Designing a minibinder for a DprA winged helix domain

Target, a DprA winged helix domain-containing protein from Pseudoclavibacter sp. RFBB5: MEVGGMNEQITAWVWQQDCQPEDKLTMLAIARCDETGRMPATDLRGVQRLTGATEEEAKASIGRLDFLGLVEFKGSLVVLAGAGDLS

Starting binder, 90 residues: MSRRERERAEREVFIRRLGRRLEREIVEEVGLSPRLARALVRALVRALIYGSDPEVSQQIFFAGLRSILGEELYRKVAEKVREMLEAVEQ

Structure prediction before any mutation:
């Protein structure tokens, strides 16, 4: 089994978090769109495509994750909290 | 410390102070649990300090807030959040 790059580490971190299934899927989508676990806050299309969510559903999911401390805003980016520990 | 760094630090102190006031008001006047109030204020304060696109981060914040609180409680809390946001803008 290949234990690999940053994306695999971020994905493993996501599976360990205690959150709603919808919000876990959102985090997996963010990690899928960018191997560093970061996404432009202005462009939710990748999350929408991968999860099937509407724009409003994606916003709400990211907002819930933010309240849980599982994502953060840094500049123009939404960043998975687990990604900050990998640099 | 440079003038720009001092001004940024002063703004952060101001935002954090307003956040503590908001947290207290939400618990005392609206009745939100202290844990939930702290979580939402933390998210708001961090978005104001570390985010660079307030329109987008605020849209996401309010969407999450409404989802968590439901419409009735959301209206009460959102009113207070908007008051804080207006104060930060000054």
């Amino acid at each position: 089994m290949e234990v690999g790059g940053m994306n695999e580490q971020i994905t493993a971190w996501v599976w360990q978090q205690d959150c709603q299934p919808e919000d876990k899927l959102t985090m997996l989508a963010i990690a899928r769109c960018d191997e560093t676990g970061r996404m432009p806050a202005t462009d939710l299309r990748g999350v929408q495509r991968l999860t099937g969510a509407t724009e409003e559903e994606a916003k709400a999911s990211i907002g819930r994750l933010d309240f849980l401390g599982l994502v953060e805003f840094k500049g123009s980016l939404v960043v998975l909290a687990g990604a900050g520990d990998l640099s | 410390m440079s003038r720009r760094e001092r001004e940024r630090a002063e703004r952060e102190v101001f935002i954090r102070r307003l956040g503590r006031r908001l947290e207290r008001e939400i618990v005392e006047e609206v009745g939100l649990s202290p844990r939930l109030a702290r979580a939402l204020v933390r998210a708001l304060v961090r978005a104001l300090i570390y985010g660079s696109d307030p329109e987008v981060s605020q849209q996401i914040f309010f969407a999450g807030l409404r989802s968590i609180l439901g419409e009735e409680l959301y209206r009460k809390v959102a009113e207070k959040v908007r008051e804080m946001l207006e104060a930060v803008e000054q």

The site spans a target helix bearing K59, I62, R64, D66 and F67, a strand running from V71 to K74, and nearby A41, T42, L44 and G75. The binder meets it with its second and third helices and their connecting loop. All structures and binding effects here are model predictions, and experiments might show otherwise. Each mutant is compared with the parent sequence, the best design so far, and changes always refer to the binder.

Q: Binder I60, in the third helix, lies against target K59, I62 and F73. What does I60→F do?

A: The change is predicted to be neutral and is not kept. The ring also reaches target A41 and L44, and binder R46 switches its salt bridge from target E72 to D66. However, binder Y50 and S52 lose backbone hydrogen bonds to target G75, which may offset the added packing.

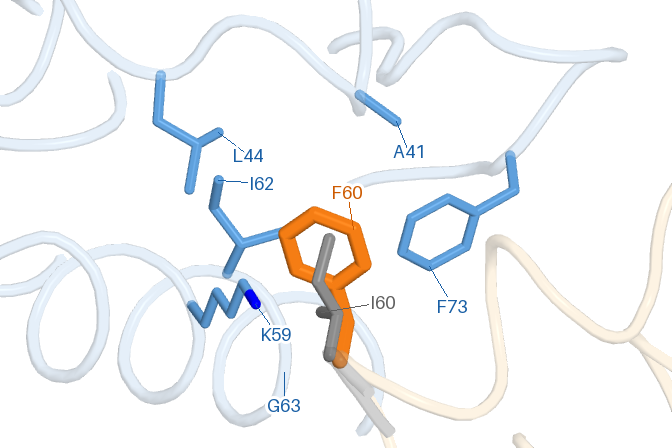
I60→F with target A41, L44, K59, I62 and F73; in close-ups the old side chain is gray, the new one orange and the target blue. Throughout, dashed lines are the polar contacts of just the one model drawn; the text follows the consensus of the predictions, so the two can differ.

Q: Binder L40 contacts target F67, Y50 bonds through its backbone to target G75, and S57 rests against target F73. With I60 as above, how does L40→Y + Y50→Q + S57→P + I60→F fare?

A: This mutant is predicted to bind better and becomes the parent sequence. Binder Y40 stays against target F67, P57 meets target F73, and Q50 only grazes that ring. Binder F60 again reaches farther, R46 again moves to target D66, and S52 loses hydrogen bonds to target G75. Since I60→F alone is neutral, the gain probably needs at least one of the others, perhaps through proline stiffening the start of the third helix or covering the target's ring.

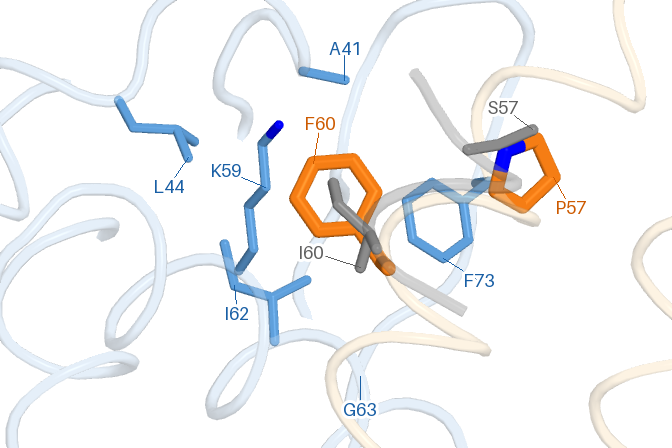
I60→F and S57→P with target A41, L44, K59, I62 and F73.

Q: Binder A63, in the third helix, sits against target K59 and A60. What follows from A63→I?

A: The mutant is expected to be a much weaker binder, and it cannot be placed reliably on the target. The helices probably approach too closely here for a branched side chain.

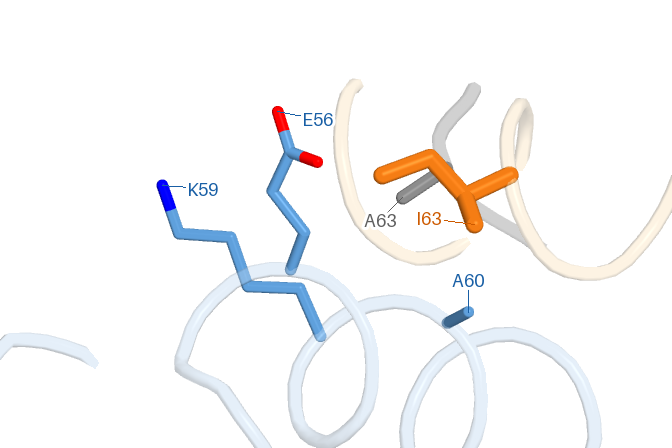
A63→I overlaid on the parent's pose, with target E56, K59 and A60.

Q: In the binder's third helix, P57 contacts target F73, Q59 hydrogen-bonds to target K59, G64 skims target A60, G63, R64 and F67, and R66 has no steady partner. What about P57→A + Q59→E + G64→A + R66→K?

A: The set is predicted to be strongly deleterious. The binder adopts another pose, with E59 pairing with target R32, A64 brushing target L25 and L28, and A57 and K66 making no lasting contact. Even a methyl group at position 64 may crowd the original fit, though no change is tested separately.

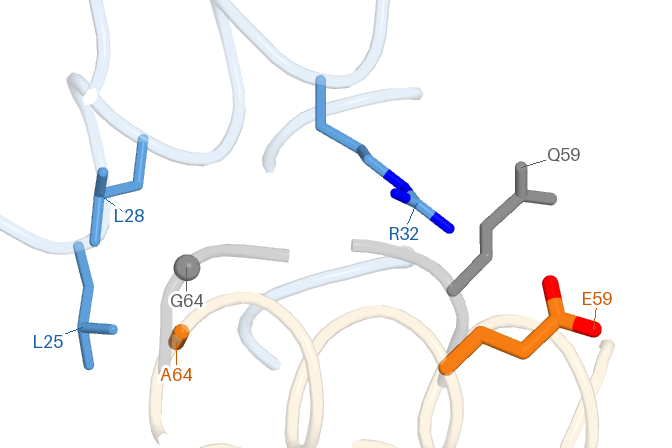
G64→A and Q59→E with target L25, L28 and R32, the parent overlaid on the mutant's pose.

Q: Binder L65, within the third helix, leans on target F67. What is the effect of L65→P?

A: It is expected to reduce affinity sharply, and no dependable complex emerges. Proline lacks the amide hydrogen needed in mid-helix, so it probably distorts the binding surface. Binder P57, at the helix's start, largely escapes that problem.

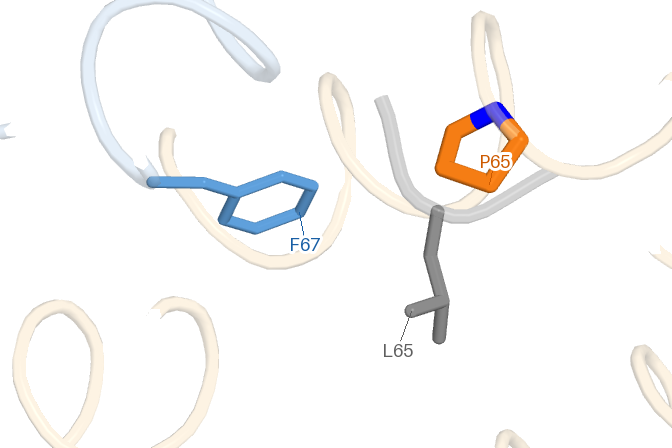
L65→P overlaid on the parent's pose, with target F67.

Q: Binder A43 contacts target D66 and F67, R46 forms a salt bridge with target D66, L65 touches target F67, and S67 hydrogen-bonds to target R64. How does A43→R + R46→K + L65→F + S67→F compare?

A: It is predicted to bind far worse, with its placement uncertain. Added bulk at positions 43, 65 and 67 could force the surfaces apart, but the blame cannot be divided.

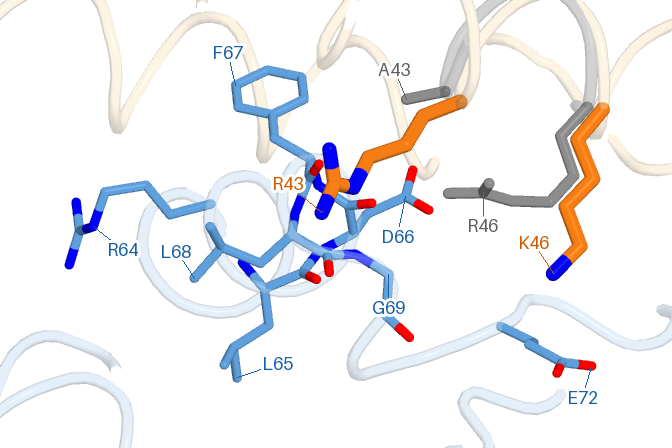
A43→R and R46→K overlaid on the parent's pose, with target R64, D66, F67 and E72.

Q: Binder V56, early in the third helix, lightly touches target A41, F73, G75 and S76. What does V56→K do?

A: The mutant is expected to be a weaker binder. The lysine lies against target A41 and T42, and binder F60 gains contact with target V78. But the new positive charge sits near target K59, and repulsion likely outweighs the packing.

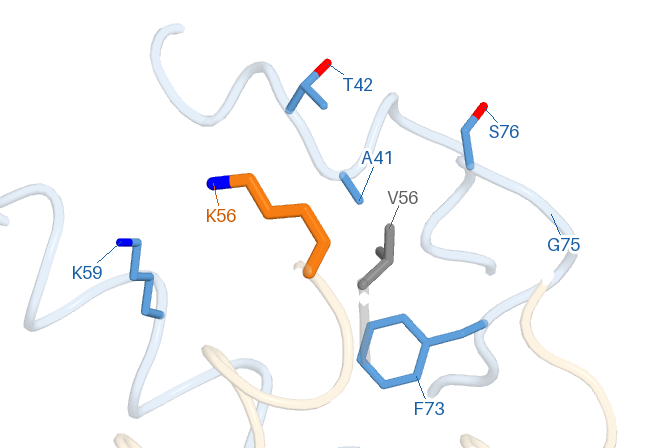
V56→K with target A41, T42, K59 and F73.

Q: Binder A43 and F61 both touch target F67, R46 pairs with target D66, and Q59 bonds to target K59. What happens with A43→S + R46→Q + Q59→N + F61→L?

A: These changes are predicted to be highly deleterious. Binder S43 hydrogen-bonds to target D66, L61 contacts target D66, F67 and F73, and binder L36, A39 and F60 gain packing. Yet neither Q46 nor N59 holds a partner. The lost salt bridge and polar contacts may matter more than the additions.

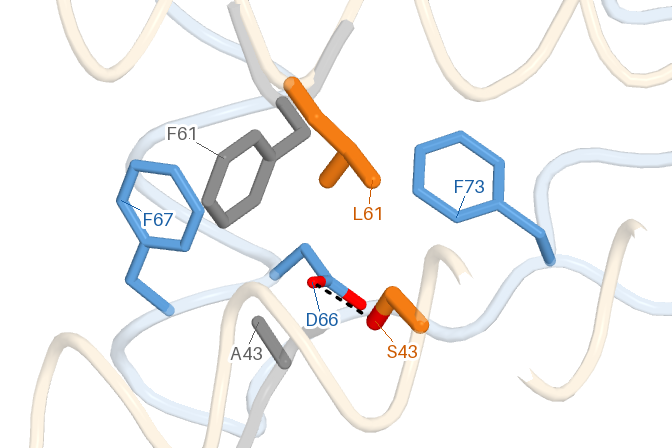
F61→L and A43→S with target D66, F67 and F73.

Q: Binder A39 grazes target F67, Y40 rests on it, and I68 contacts both it and target R64. Binder F60 sits among target A41, L44, K59, I62 and F73. How does A39→V + Y40→F + F60→H + I68→S fare?

A: Far worse binding is predicted, with no trustworthy arrangement of the two chains. Histidine and serine put polar groups where hydrophobic side chains covered the target, a plausible cause that this mutant cannot isolate.

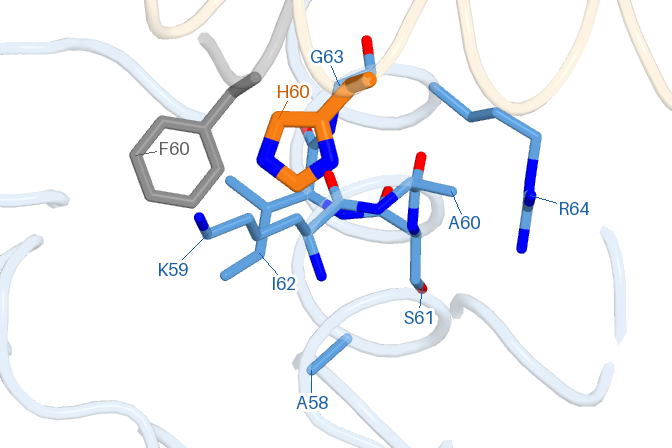
F60→H overlaid on the parent's pose, with target K59, A60, I62 and G63.

Q: Binder L65 contacts target F67 in the parent sequence. What comes of L65→M?

A: The change is expected to reduce affinity. Methionine still touches target F67, so the contacts do not explain the loss. Its flexible chain may fit less snugly than branched leucine.

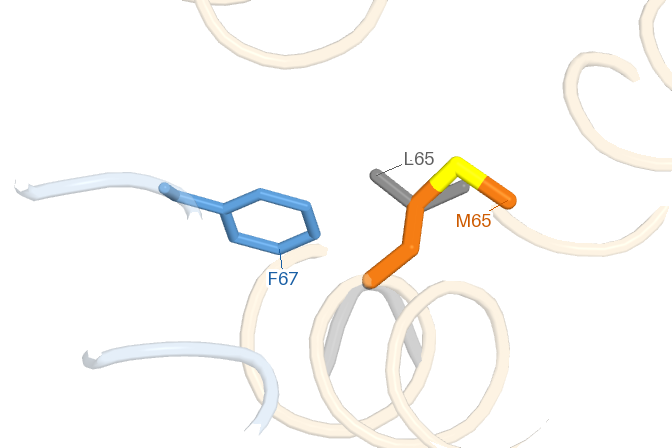
L65→M with target F67.

Q: Binder F61, also in the third helix, lies against target F67. What does F61→W do?

A: This mutant is predicted to bind much worse. Tryptophan keeps that contact and hydrogen-bonds to target D66, while binder R66 gains a salt bridge with target E56. These gains do not account for the result; the larger ring may strain the packing.

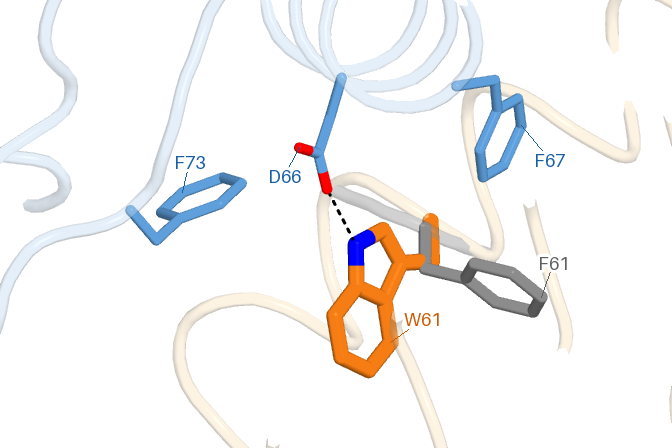
F61→W with target D66, F67 and F73.

Q: From the second helix, binder R46 engages both the carboxylate and the backbone of target D66. What is the effect of R46→H?

A: It is predicted to be deleterious. Histidine rests against target E72, and the bonds to target D66 disappear. Shorter and mostly uncharged, it probably cannot replace arginine at this acidic patch.

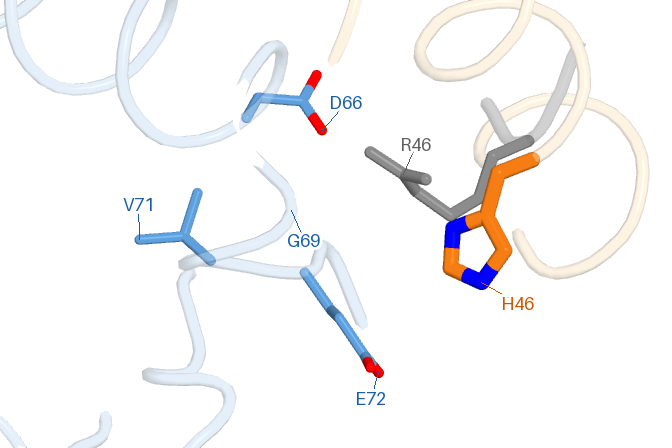
R46→H with target D66, G69, V71 and E72.

Q: Binder R46 pairs with target D66, Q59 bonds to target K59, A63 touches target K59 and A60, and S67 bonds to target R64. What about R46→K + Q59→D + A63→G + S67→D?

A: A much weaker binder is expected, and the model finds no convincing placement. Although the aspartates could in principle complement target K59 and R64, both they and glycine tend to destabilize helices, and lysine offers fewer hydrogen bonds than arginine. Any of these could contribute.

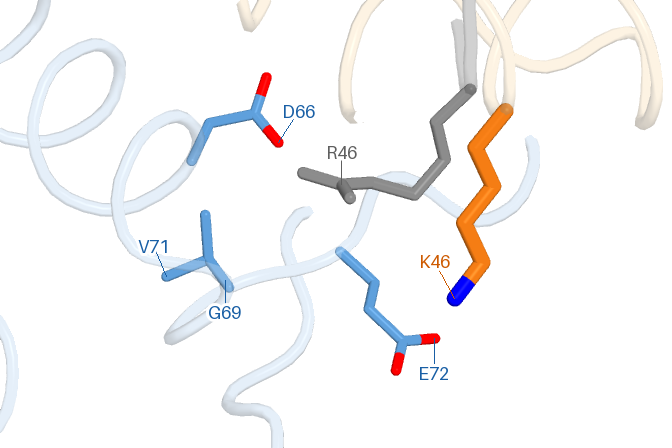
R46→K overlaid on the parent's pose, with target D66, G69, V71 and E72.

Q: Binder G51, in the loop between the two helices, has no steady contact with the target. What does G51→A do?

A: It is expected to enhance affinity, and this mutant becomes the parent sequence. The alanine only brushes target F73 and G75, but binder Q50 now hydrogen-bonds to the backbone of target F73, and R46 adds packing and a salt bridge with target E72. Alanine likely restricts the loop to a shape that presents its neighbors to the target's strand.

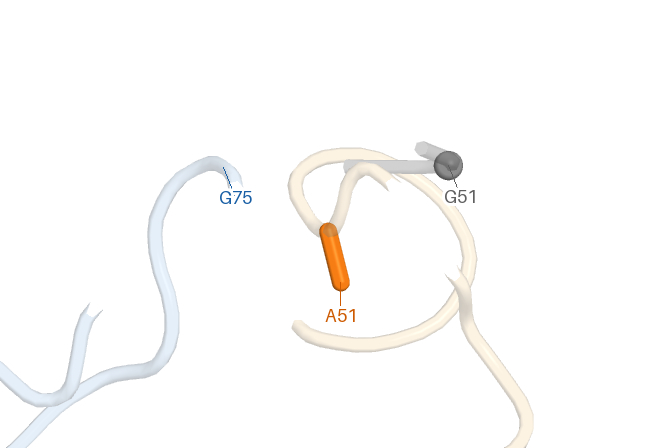
G51→A with target G75, the parent overlaid on the mutant's pose.

Q: Binder Y40 contacts target F67, S52 has a backbone hydrogen bond with target G75, Q59 bonds to target K59, and F60 occupies the hollow by target I62 and F73. How does Y40→F + S52→A + Q59→N + F60→L compare?

A: It is predicted to bind far worse, and its position on the target is unreliable. Each change trims a side chain or removes a hydroxyl, so small losses may add up, but none can be singled out.

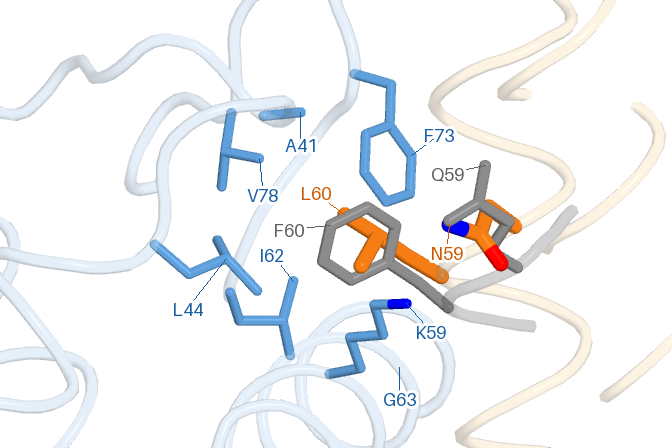
F60→L and Q59→N with target A41, L44, K59, I62 and F73.

Q: Binder F60 touches target A41, L44, K59, I62 and F73. What follows from F60→W?

A: The change is predicted to be strongly deleterious. Tryptophan retains those partners and reaches target V78, and binder S52 gains a hydrogen bond to target G75, but Q50 loses its bond to target F73. A hollow that accepts isoleucine or phenylalanine may be too small for tryptophan without shifting the binder.

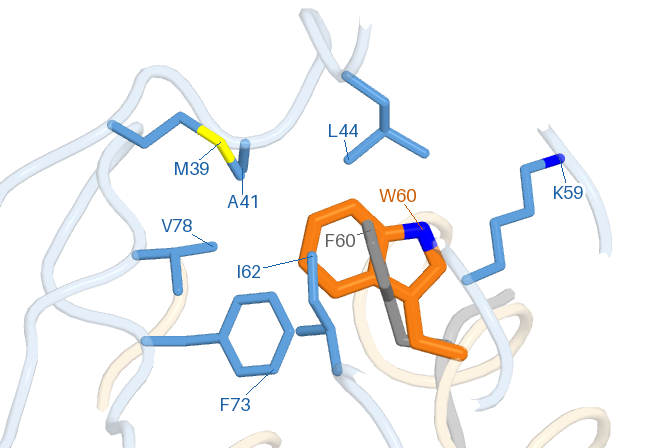
F60→W with target A41, L44, K59, I62, F73 and V78.

The best design carries L40→Y + Y50→Q + G51→A + S57→P + I60→F. It has a confidently modelled interface and is predicted to bind far better than the starting binder.

Final binder: MSRRERERAEREVFIRRLGRRLEREIVEEVGLSPRLARAYVRALVRALIQASDPEVPQQFFFAGLRSILGEELYRKVAEKVREMLEAVEQ

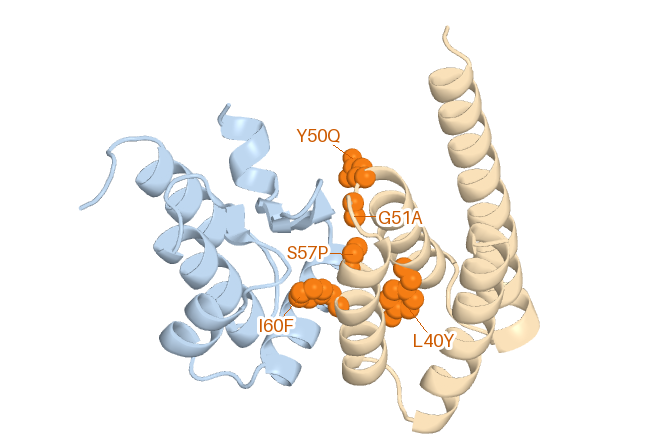
The final complex, with the target pale blue, the binder pale orange and side chains that differ from the start as orange spheres.

For this target, the predictions favor closely fitted hydrophobic side chains around two aromatic rings. Binder Y40, A43, F61, L65 and I68 surround target F67, with leucine preferred to methionine at 65. Binder P57 and F60 meet target F73, and F60 extends into the hollow beside it, although isoleucine does about as well in the starting binder. Where the helices meet, the favored design keeps small residues, binder A63 and G64, though only 63 is tested alone.

At the edges, the predictions favor arginine at binder position 46 for target D66 and E72, and alanine at 51, flanked by Q50 and S52 bonding to the target's backbone. Binder Q59 and S67 supply hydrogen bonds to target K59 and R64, but their individual worth is untested. The predictions argue against tryptophan at binder positions 60 or 61, bulk at 63, proline at 65 and positive charge at 56, even where a change adds contacts.